The target is a GatB/YqeY domain-containing protein from Gammaproteobacteria.

Target sequence: MSEIKSRLLDAVKVAMRAQDKPRLTTLRLALADIKRVEVDERIEVDDARALLILDRMIKQRRDAQRQFSDAGRQDLAEVEAAEILVLQDFMPKPLDDHEIDALIERSIVDSGAQGPQDMGKAMNLLRPQVQGRVDMAQVSQRLKARLSS

Starting minibinder sequence: MEGLTPEEAFEAALLEVHVALIEMFLKANGKGRDYEYIEIGLSLAEKLAEKAKSPEDLIRLGEELVEKLKRAQ

Predicted structure:
Amino acid sequence: MSEIKSRLLDAVKVAMRAQDKPRLTTLRLALADIKRVEVDERIEVDDARALLILDRMIKQRRDAQRQFSDAGRQDLAEVEAAEILVLQDFMPKPLDDHEIDALIERSIVDSGAQGPQDMGKAMNLLRPQVQGRVDMAQVSQRLKARLSS
Amino acid sequence: MEGLTPEEAFEAALLEVHVALIEMFLKANGKGRDYEYIEIGLSLAEKLAEKAKSPEDLIRLGEELVEKLKRAQ
């Protein structure tokens, strides 16, 4: 099961117990969107795909927020803003250097990469774990440096 | 399923009803910006959840509502 899905499910329970209706509503919308993707595409959503779904939800709400603000409806724009904050709690924090290096090491080992000619093999394993959490140009640079040592 | 707490089972039932309502609305009205159907579906599912006595009851109520709405279209 996706760690993001698990965190959303746990957050629903917390929001129910706290009687935090706005947060509960937003979390239920996220889980529904994920489930619709799983049904439509006949897949189980992993963390990489969950991040894409949440990012799309945030972008949709930013668009709605702008439209409401432009129409003079700040009350509705603020609702959109509050929902964005809830969703952002489930977006990954940026990886620190230690975490990046650990993931690079693991991808090299798991892919069997032995030099720069094998960069594609290692990157294929690494990309799903780091995408959206770090500058991919920096990851590529660090991976290339490790394979060139 | 037998590892689910009553709270988890209820949320799973709510999600199932929610998705069924969204799919019904999308089928009936076509695609577009479907966030409205997601929100309307949740509002309806939550109202059913207030009346439901169990996860199984919530599923039953949801199935009845979907069928009623299909005929009204």

All structures and binding effects described here are computed predictions, not measurements.

## Variant 1: V19E

Problem: Val19, on the binder's first helix, rests against target Lys35. Would V19E tighten or loosen the predicted grip?

Solution: Loosen it greatly in the prediction, with no reliable bound arrangement emerging. Glutamate might seem a good partner for lysine, but valine probably meets the hydrocarbon part of that side chain, where burying a charge is costly.

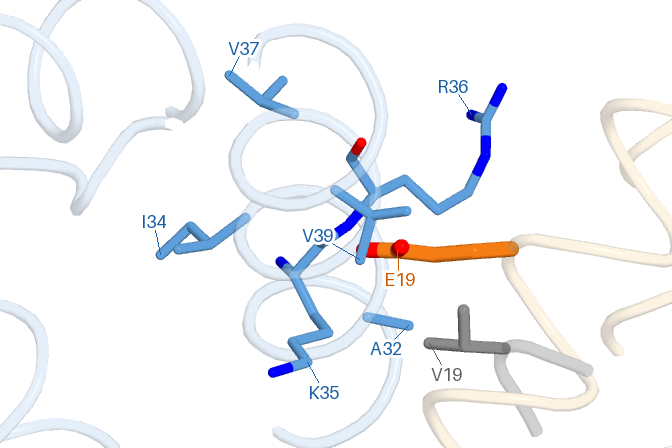
V19E overlaid on the earlier pose near target Ala32, Lys35 and Val39, with the old side chain gray, the new one orange and target residues blue. In every panel, a dashed line is a polar contact in that particular model; the text counts only contacts that most of the models share.

## Variant 2: E23L and L26E

Problem: On the binder's first helix, Glu23 forms a salt bridge with target Arg36 but lies near the like charge of target Asp40. Binder Leu26 only grazes that arginine. Assess whether E23L with L26E damages predicted binding.

Solution: It doesn't; predicted binding improves greatly, and this becomes the best design so far. Leu23 packs against target Val39, Glu26 takes over the bridge to Arg36, and Lys31 in the binder's loop pairs with Asp40. The pair plausibly helps by adding a nonpolar contact while preserving a bridge, although Glu26 also sits near Asp40.

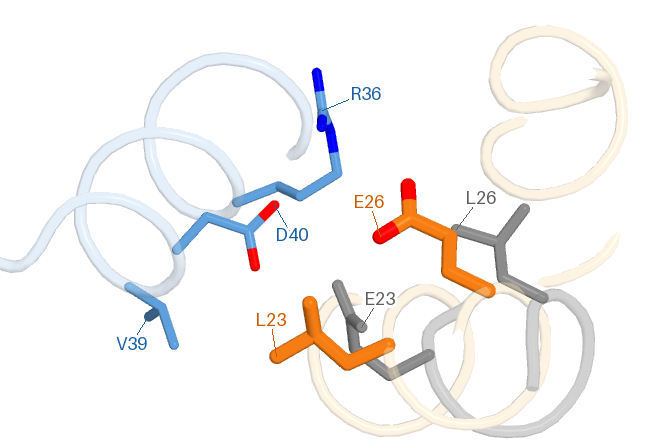
E23L and L26E beside target Arg36, Val39 and Asp40.

## Variant 3: E26F

Problem: Binder Glu26 now bridges to target Arg36, close to target Asp40. Does E26F strengthen the modelled hold?

Solution: No, predicted binding stays roughly where it was, and Glu26 is kept. Phe26 lies against Arg36, which loses its bridges to binder positions 26 and 34. New packing and less repulsion from Asp40 may offset those losses. This suggests that variant 2 owes more to E23L than to L26E.

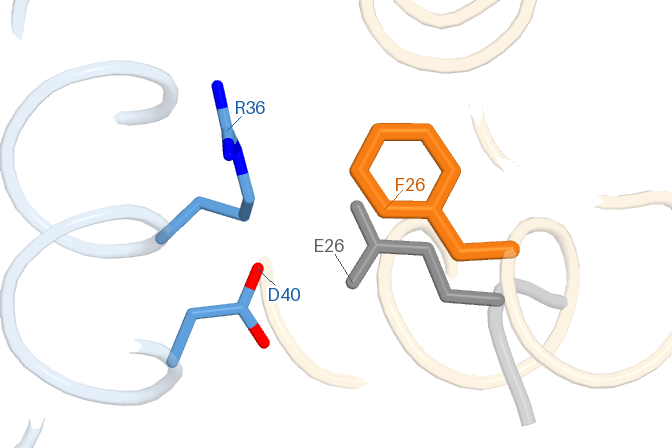
E26F beside target Arg36 and Asp40.

## Variant 4: L15W and E39V

Problem: Leu15, on the binder's first helix, nestles among target Leu31, Ala32 and Lys35. Glu39, on its second, touches the target's Leu29, bridges to its Arg61 and lies near its Glu83. Would L15W with E39V strengthen the predicted grip?

Solution: No, the predicted grip is far weaker, and no dependable complex is found. Tryptophan may crowd leucine's space, while valine cannot keep the salt bridge, but the two effects are not separated here.

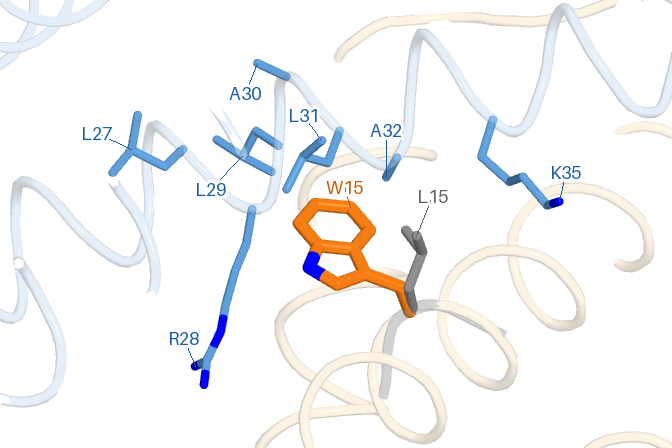
L15W overlaid on the earlier pose near target Leu31, Ala32 and Lys35.

## Variant 5: E8N and E11L

Problem: Early in the binder's first helix, Glu8 pairs with target Lys13. Binder Glu11 touches target Val12 and Met16 and bridges to target Arg28. Which way does predicted affinity move with E8N and E11L?

Solution: Steeply downward, and the model cannot place the binder with confidence. Neither replacement is charged, so losing the salt bridges to this basic patch is a likely cause, though either mutation could dominate.

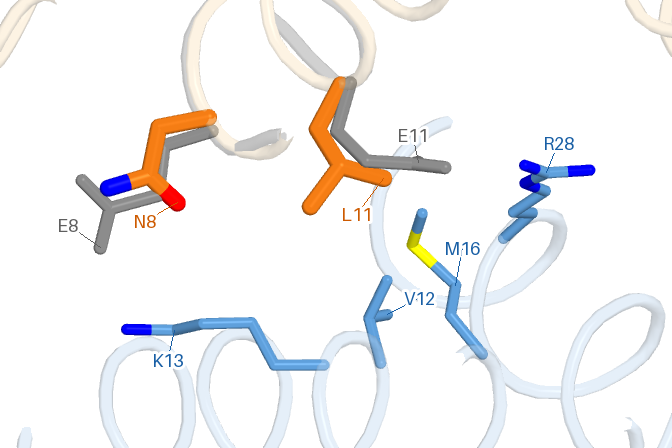
E8N and E11L overlaid on the earlier pose near target Val12, Lys13, Met16 and Arg28.

## Variant 6: E7W and L15Q

Problem: On the binder's first helix, Glu7 bridges to target Arg17, and Leu15 contacts target Leu31, Ala32 and Lys35. What's the verdict on E7W with L15Q?

Solution: Unfavourable, with far weaker predicted binding and no trustworthy pose. Polar glutamine probably suits leucine's greasy site poorly, and trading a salt bridge for bulky tryptophan may add to the cost.

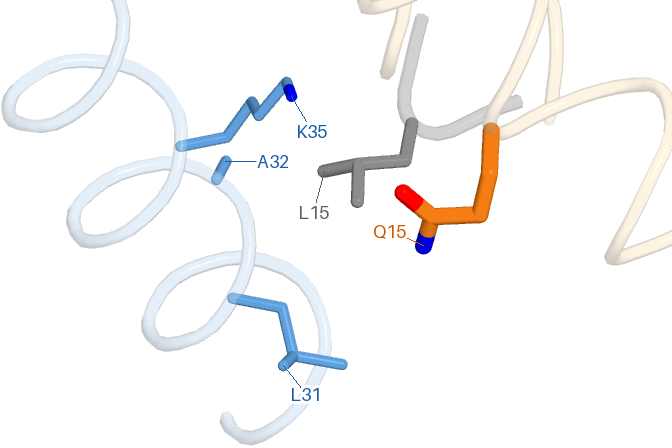
L15Q beside target Leu31, Ala32 and Lys35.

## Variant 7: E39R

Problem: Binder Glu39 lies against target Leu29, attracted by target Arg61 and repelled by target Glu83. Would E39R tighten or loosen the predicted grip?

Solution: Tighten it, according to the model, so E39R joins the best design so far. Arg39 keeps the Leu29 contact and bridges to target Glu80 and Glu83. Binder Asp34 and Tyr35 also gain hydrogen bonds to target Gln60 and Glu80, respectively. Matching the acidic patch apparently outweighs placing a positive charge near Arg61.

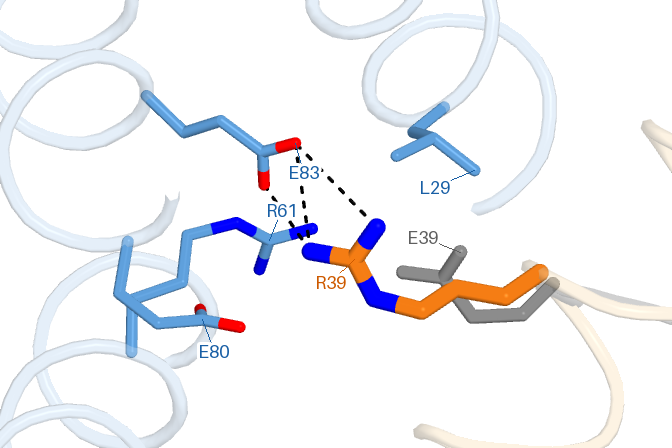
E39R among target Leu29, Arg61, Glu80 and Glu83.

## Variant 8: L23M and E26V

Problem: Binder Leu23 touches target Val39, while binder Glu26 lies along target Arg36 and pairs with its charge. Assess whether L23M with E26V damages predicted binding.

Solution: It doesn't; predicted binding is stable, though neither mutation is kept. Met23 still covers Val39, while Val26 scarcely reaches Arg36. Binder Lys31 and Asp34 lose their links to target Asp40 and Gln60. A nonpolar residue at position 23 seems to matter more than these polar contacts.

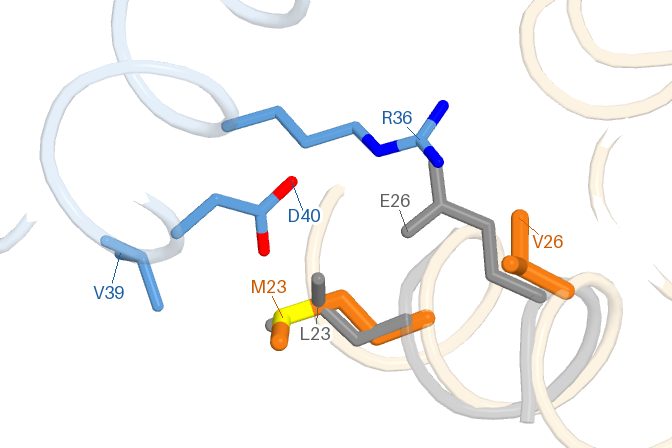
L23M and E26V beside target Arg36, Val39 and Asp40.

## Variant 9: Y35I and L42D

Problem: On the binder's second helix, Tyr35 rests on target Gln60 and Arg61 and hydrogen-bonds to target Glu80. Binder Leu42 contacts target Thr25, Arg28 and Leu29. Does Y35I with L42D strengthen the modelled hold?

Solution: No, predicted binding gets weaker. Ile35 retains only Gln60, Asp42 retains only Leu29, and binder Arg39 loses touch with Leu29. Thinner packing and the missing tyrosine hydroxyl probably explain the decline, though neither mutation is tested alone.

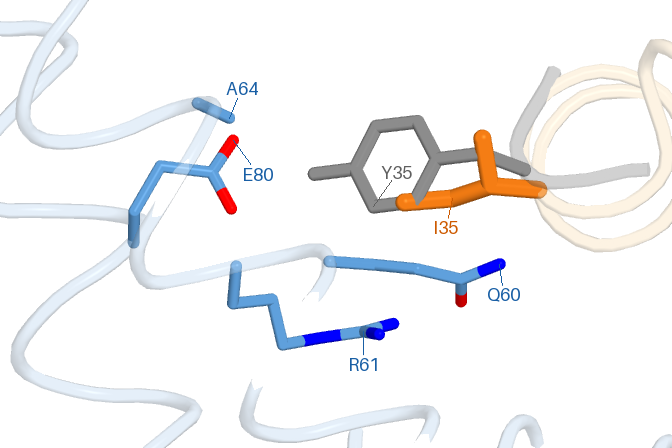
Y35I beside target Gln60, Arg61, Ala64 and Glu80.

## Variant 10: L14P

Problem: Leu14, within the binder's first helix, leans on target Arg28. Would L14P strengthen the predicted grip?

Solution: No, it weakens the predicted grip severely, leaving no credible docking. Proline lacks the backbone hydrogen-bond donor a helix needs, so it likely distorts the segment that also carries binder Glu11 and Leu15.

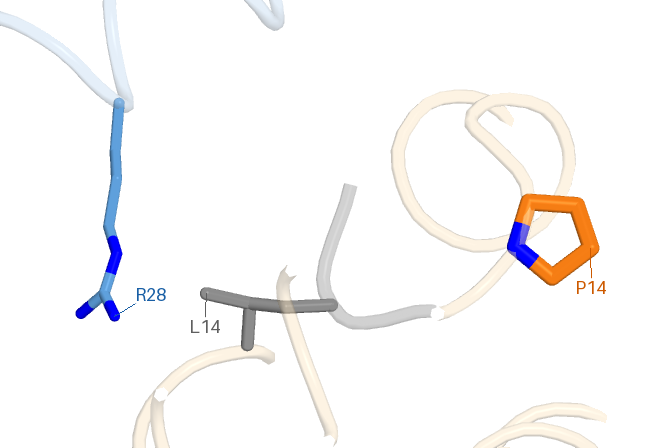
L14P overlaid on the earlier pose near target Arg28.

## Variant 11: E7Y

Problem: Binder Glu7 touches target Lys13 and Met16 and bridges to target Arg17. Which direction does computed affinity move with E7Y?

Solution: Nowhere much; computed affinity stays put, and Glu7 remains. Tyr7 keeps only the Met16 contact. Either the bridge contributes little or the aromatic ring makes up for it.

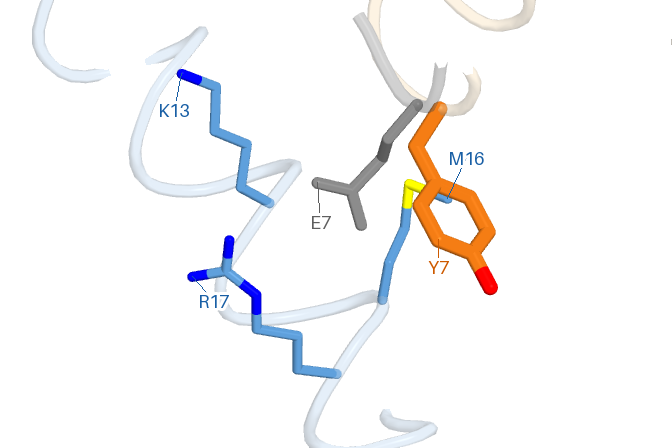
E7Y beside target Lys13, Met16 and Arg17.

## Variant 12: D34E and I38F

Problem: On the binder's second helix, Asp34 hydrogen-bonds to target Gln60, and Ile38 covers target Leu29, Ala32 and Asp33. What's the verdict on D34E with I38F?

Solution: Neutral. Predicted binding is about unchanged, and the pair is not kept. Glu34 loses the hydrogen bond and just brushes target Arg36, while Phe38 trades Leu29 for Arg36. Binder Ile22 and Tyr35 lose contact with Arg36 and Gln60, respectively. The larger ring seems to redistribute packing without improving it.

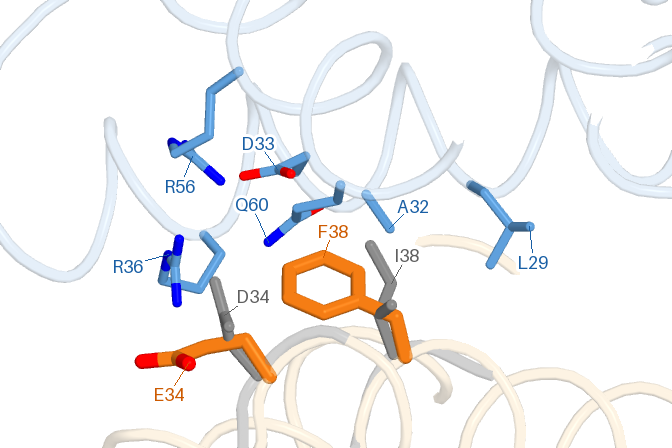
D34E and I38F near target Leu29, Ala32, Asp33, Arg36 and Gln60.

## Variant 13: E7Y and E11F

Problem: Binder Glu7 and Glu11 bridge to target Arg17 and Arg28, respectively, and both touch target Met16. Would E7Y with E11F tighten or loosen the predicted grip?

Solution: Loosen it drastically, with no convincing complex predicted. Since E7Y alone is neutral, E11F is the likely cause. As in variant 5, a nonpolar side chain at position 11 apparently cannot replace the charge pairing with Arg28.

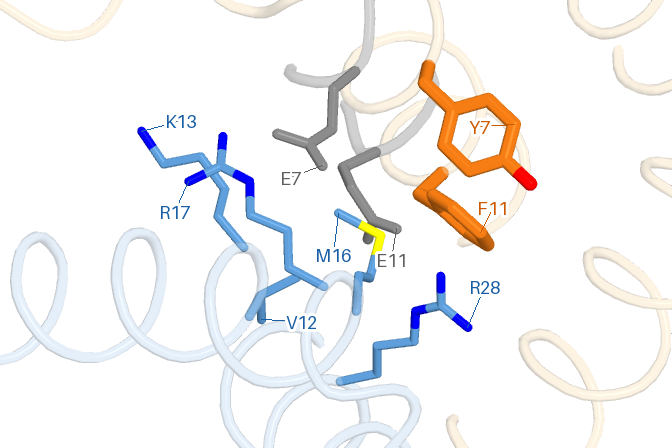
E7Y and E11F overlaid on the earlier pose near target Val12, Met16, Arg17 and Arg28.

## Variant 14: L14D and D34V

Problem: Binder Leu14 rests against target Arg28, and binder Asp34 hydrogen-bonds to target Gln60. Assess whether L14D with D34V damages predicted binding.

Solution: It does; predicted binding suffers badly, and the binder's placement becomes uncertain. Although aspartate could attract arginine, it offers little nonpolar surface and favors helices less than leucine does. That makes L14D a plausible cause, but this pair alone cannot clear D34V.

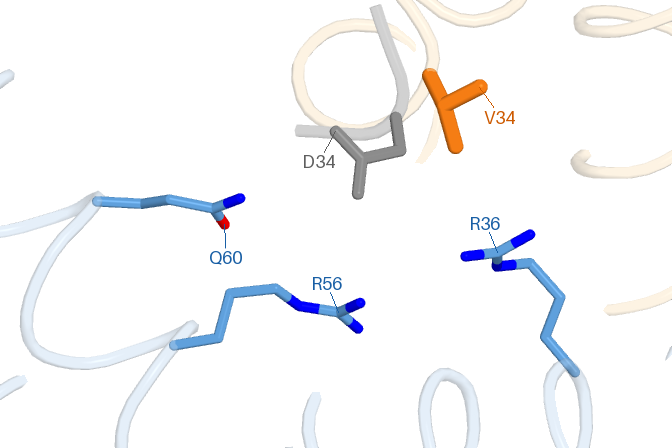
D34V near target Arg36, Arg56 and Gln60.

## Variant 15: D34V and E46H

Problem: Binder Asp34 bonds to target Gln60, while Glu46, farther along the same helix, bridges to target Lys21 and Arg28. Does D34V with E46H strengthen the modelled hold?

Solution: No, predicted binding stays roughly level, and neither mutation is carried forward. Val34 settles against target Arg36 and His46 hydrogen-bonds to Arg28, perhaps compensating for the lost contacts. Tolerance of D34V here points further toward L14D as the trouble in variant 14.

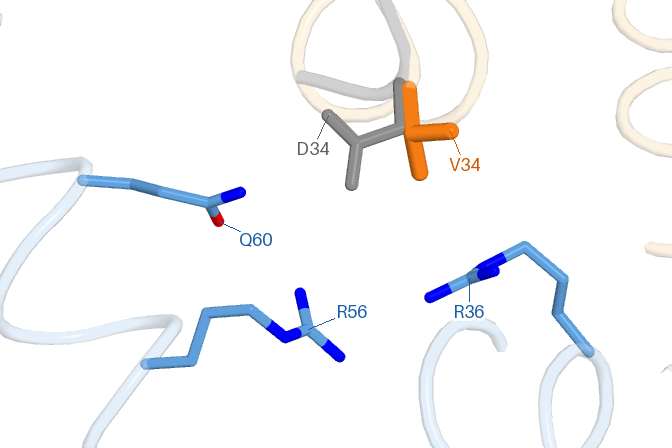
D34V beside target Arg36, Arg56 and Gln60.

## Variant 16: L15W and E26F

Problem: Binder Leu15 sits among target Leu31, Ala32 and Lys35, and binder Glu26 pairs with target Arg36. Would L15W with E26F strengthen the predicted grip?

Solution: No, the predicted grip weakens. Trp15 reaches target Leu9 and hydrogen-bonds to the Leu31 backbone, but leaves Ala32. Phe26 touches Arg36 without a bridge, and binder Arg39 loses its bridge to target Glu80. Because E26F is neutral in an earlier background, suspicion falls on tryptophan, whose bulk may disturb the fit despite its new contacts.

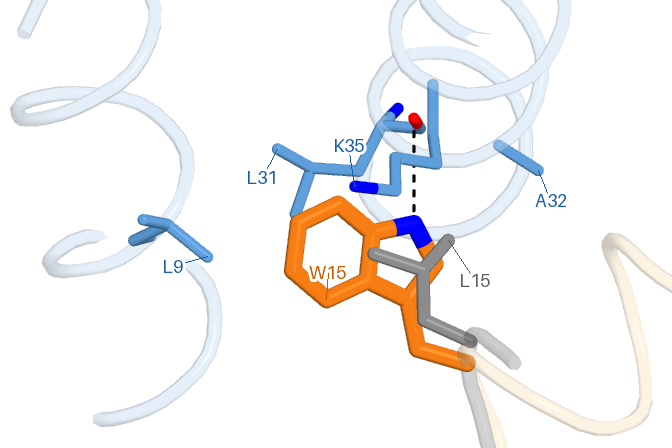
L15W among target Leu9, Leu31, Ala32 and Lys35.

## Variant 17: H18Q

Problem: His18, on the binder's first helix, lies against target Ala32. Which way does predicted affinity move with H18Q?

Solution: Downward in the model, so His18 stays. Gln18 still touches Ala32, and the contacts do not explain the loss.

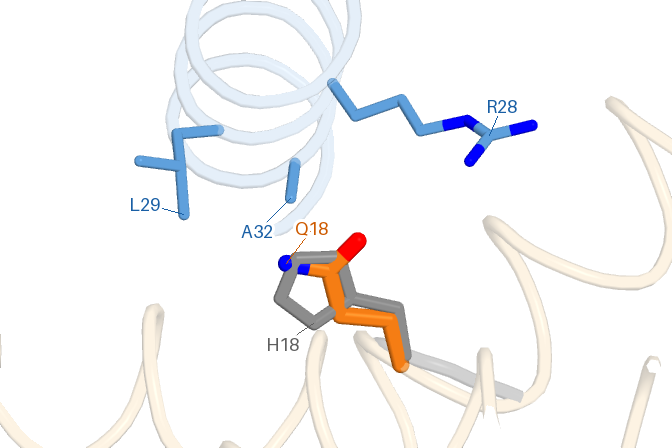
H18Q beside target Arg28, Leu29 and Ala32.

## What the predictions favor

The best design overall is variant 7, which carries E23L, L26E and E39R and is predicted to bind far better than the start.

Final sequence: MEGLTPEEAFEAALLEVHVALILMFEKANGKGRDYEYIRIGLSLAEKLAEKAKSPEDLIRLGEELVEKLKRAQ

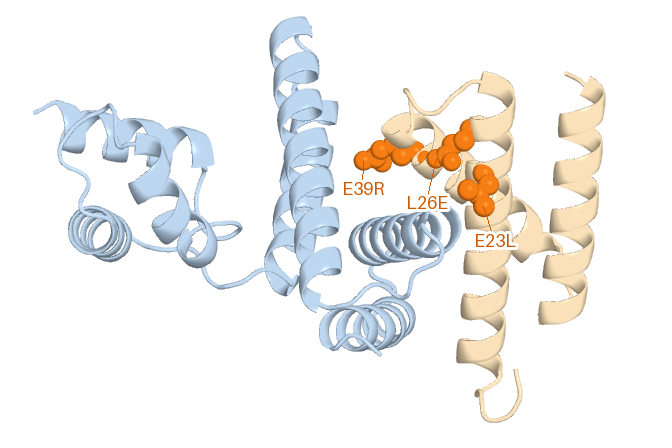
The whole final complex, with the target pale blue, the binder pale orange and side chains that differ from the start as orange spheres.

The predictions favor two binder helices that lay nonpolar side chains along the target stretch from Thr25 to Val39. Binder Leu14, Leu15, Val19 and probably Leu42 carry this packing, with leucine or methionine at position 23 covering target Val39. Histidine is preferred to glutamine at binder position 18, and Tyr35 appears worth keeping.

Around that packing, the predictions favor an acid at binder position 11 for target Arg28, and arginine at binder position 39 for target Glu80 and Glu83. Binder Glu8 may help through target Lys13, though its role is not isolated. Binder positions 7, 26, 34, 38 and 46 each accept some substitution with little predicted effect.

The binder changes to avoid, on these predictions, are proline within the first helix, acidic or polar replacements for the packing leucines and valine, tryptophan at position 15, and a nonpolar residue in place of Glu11.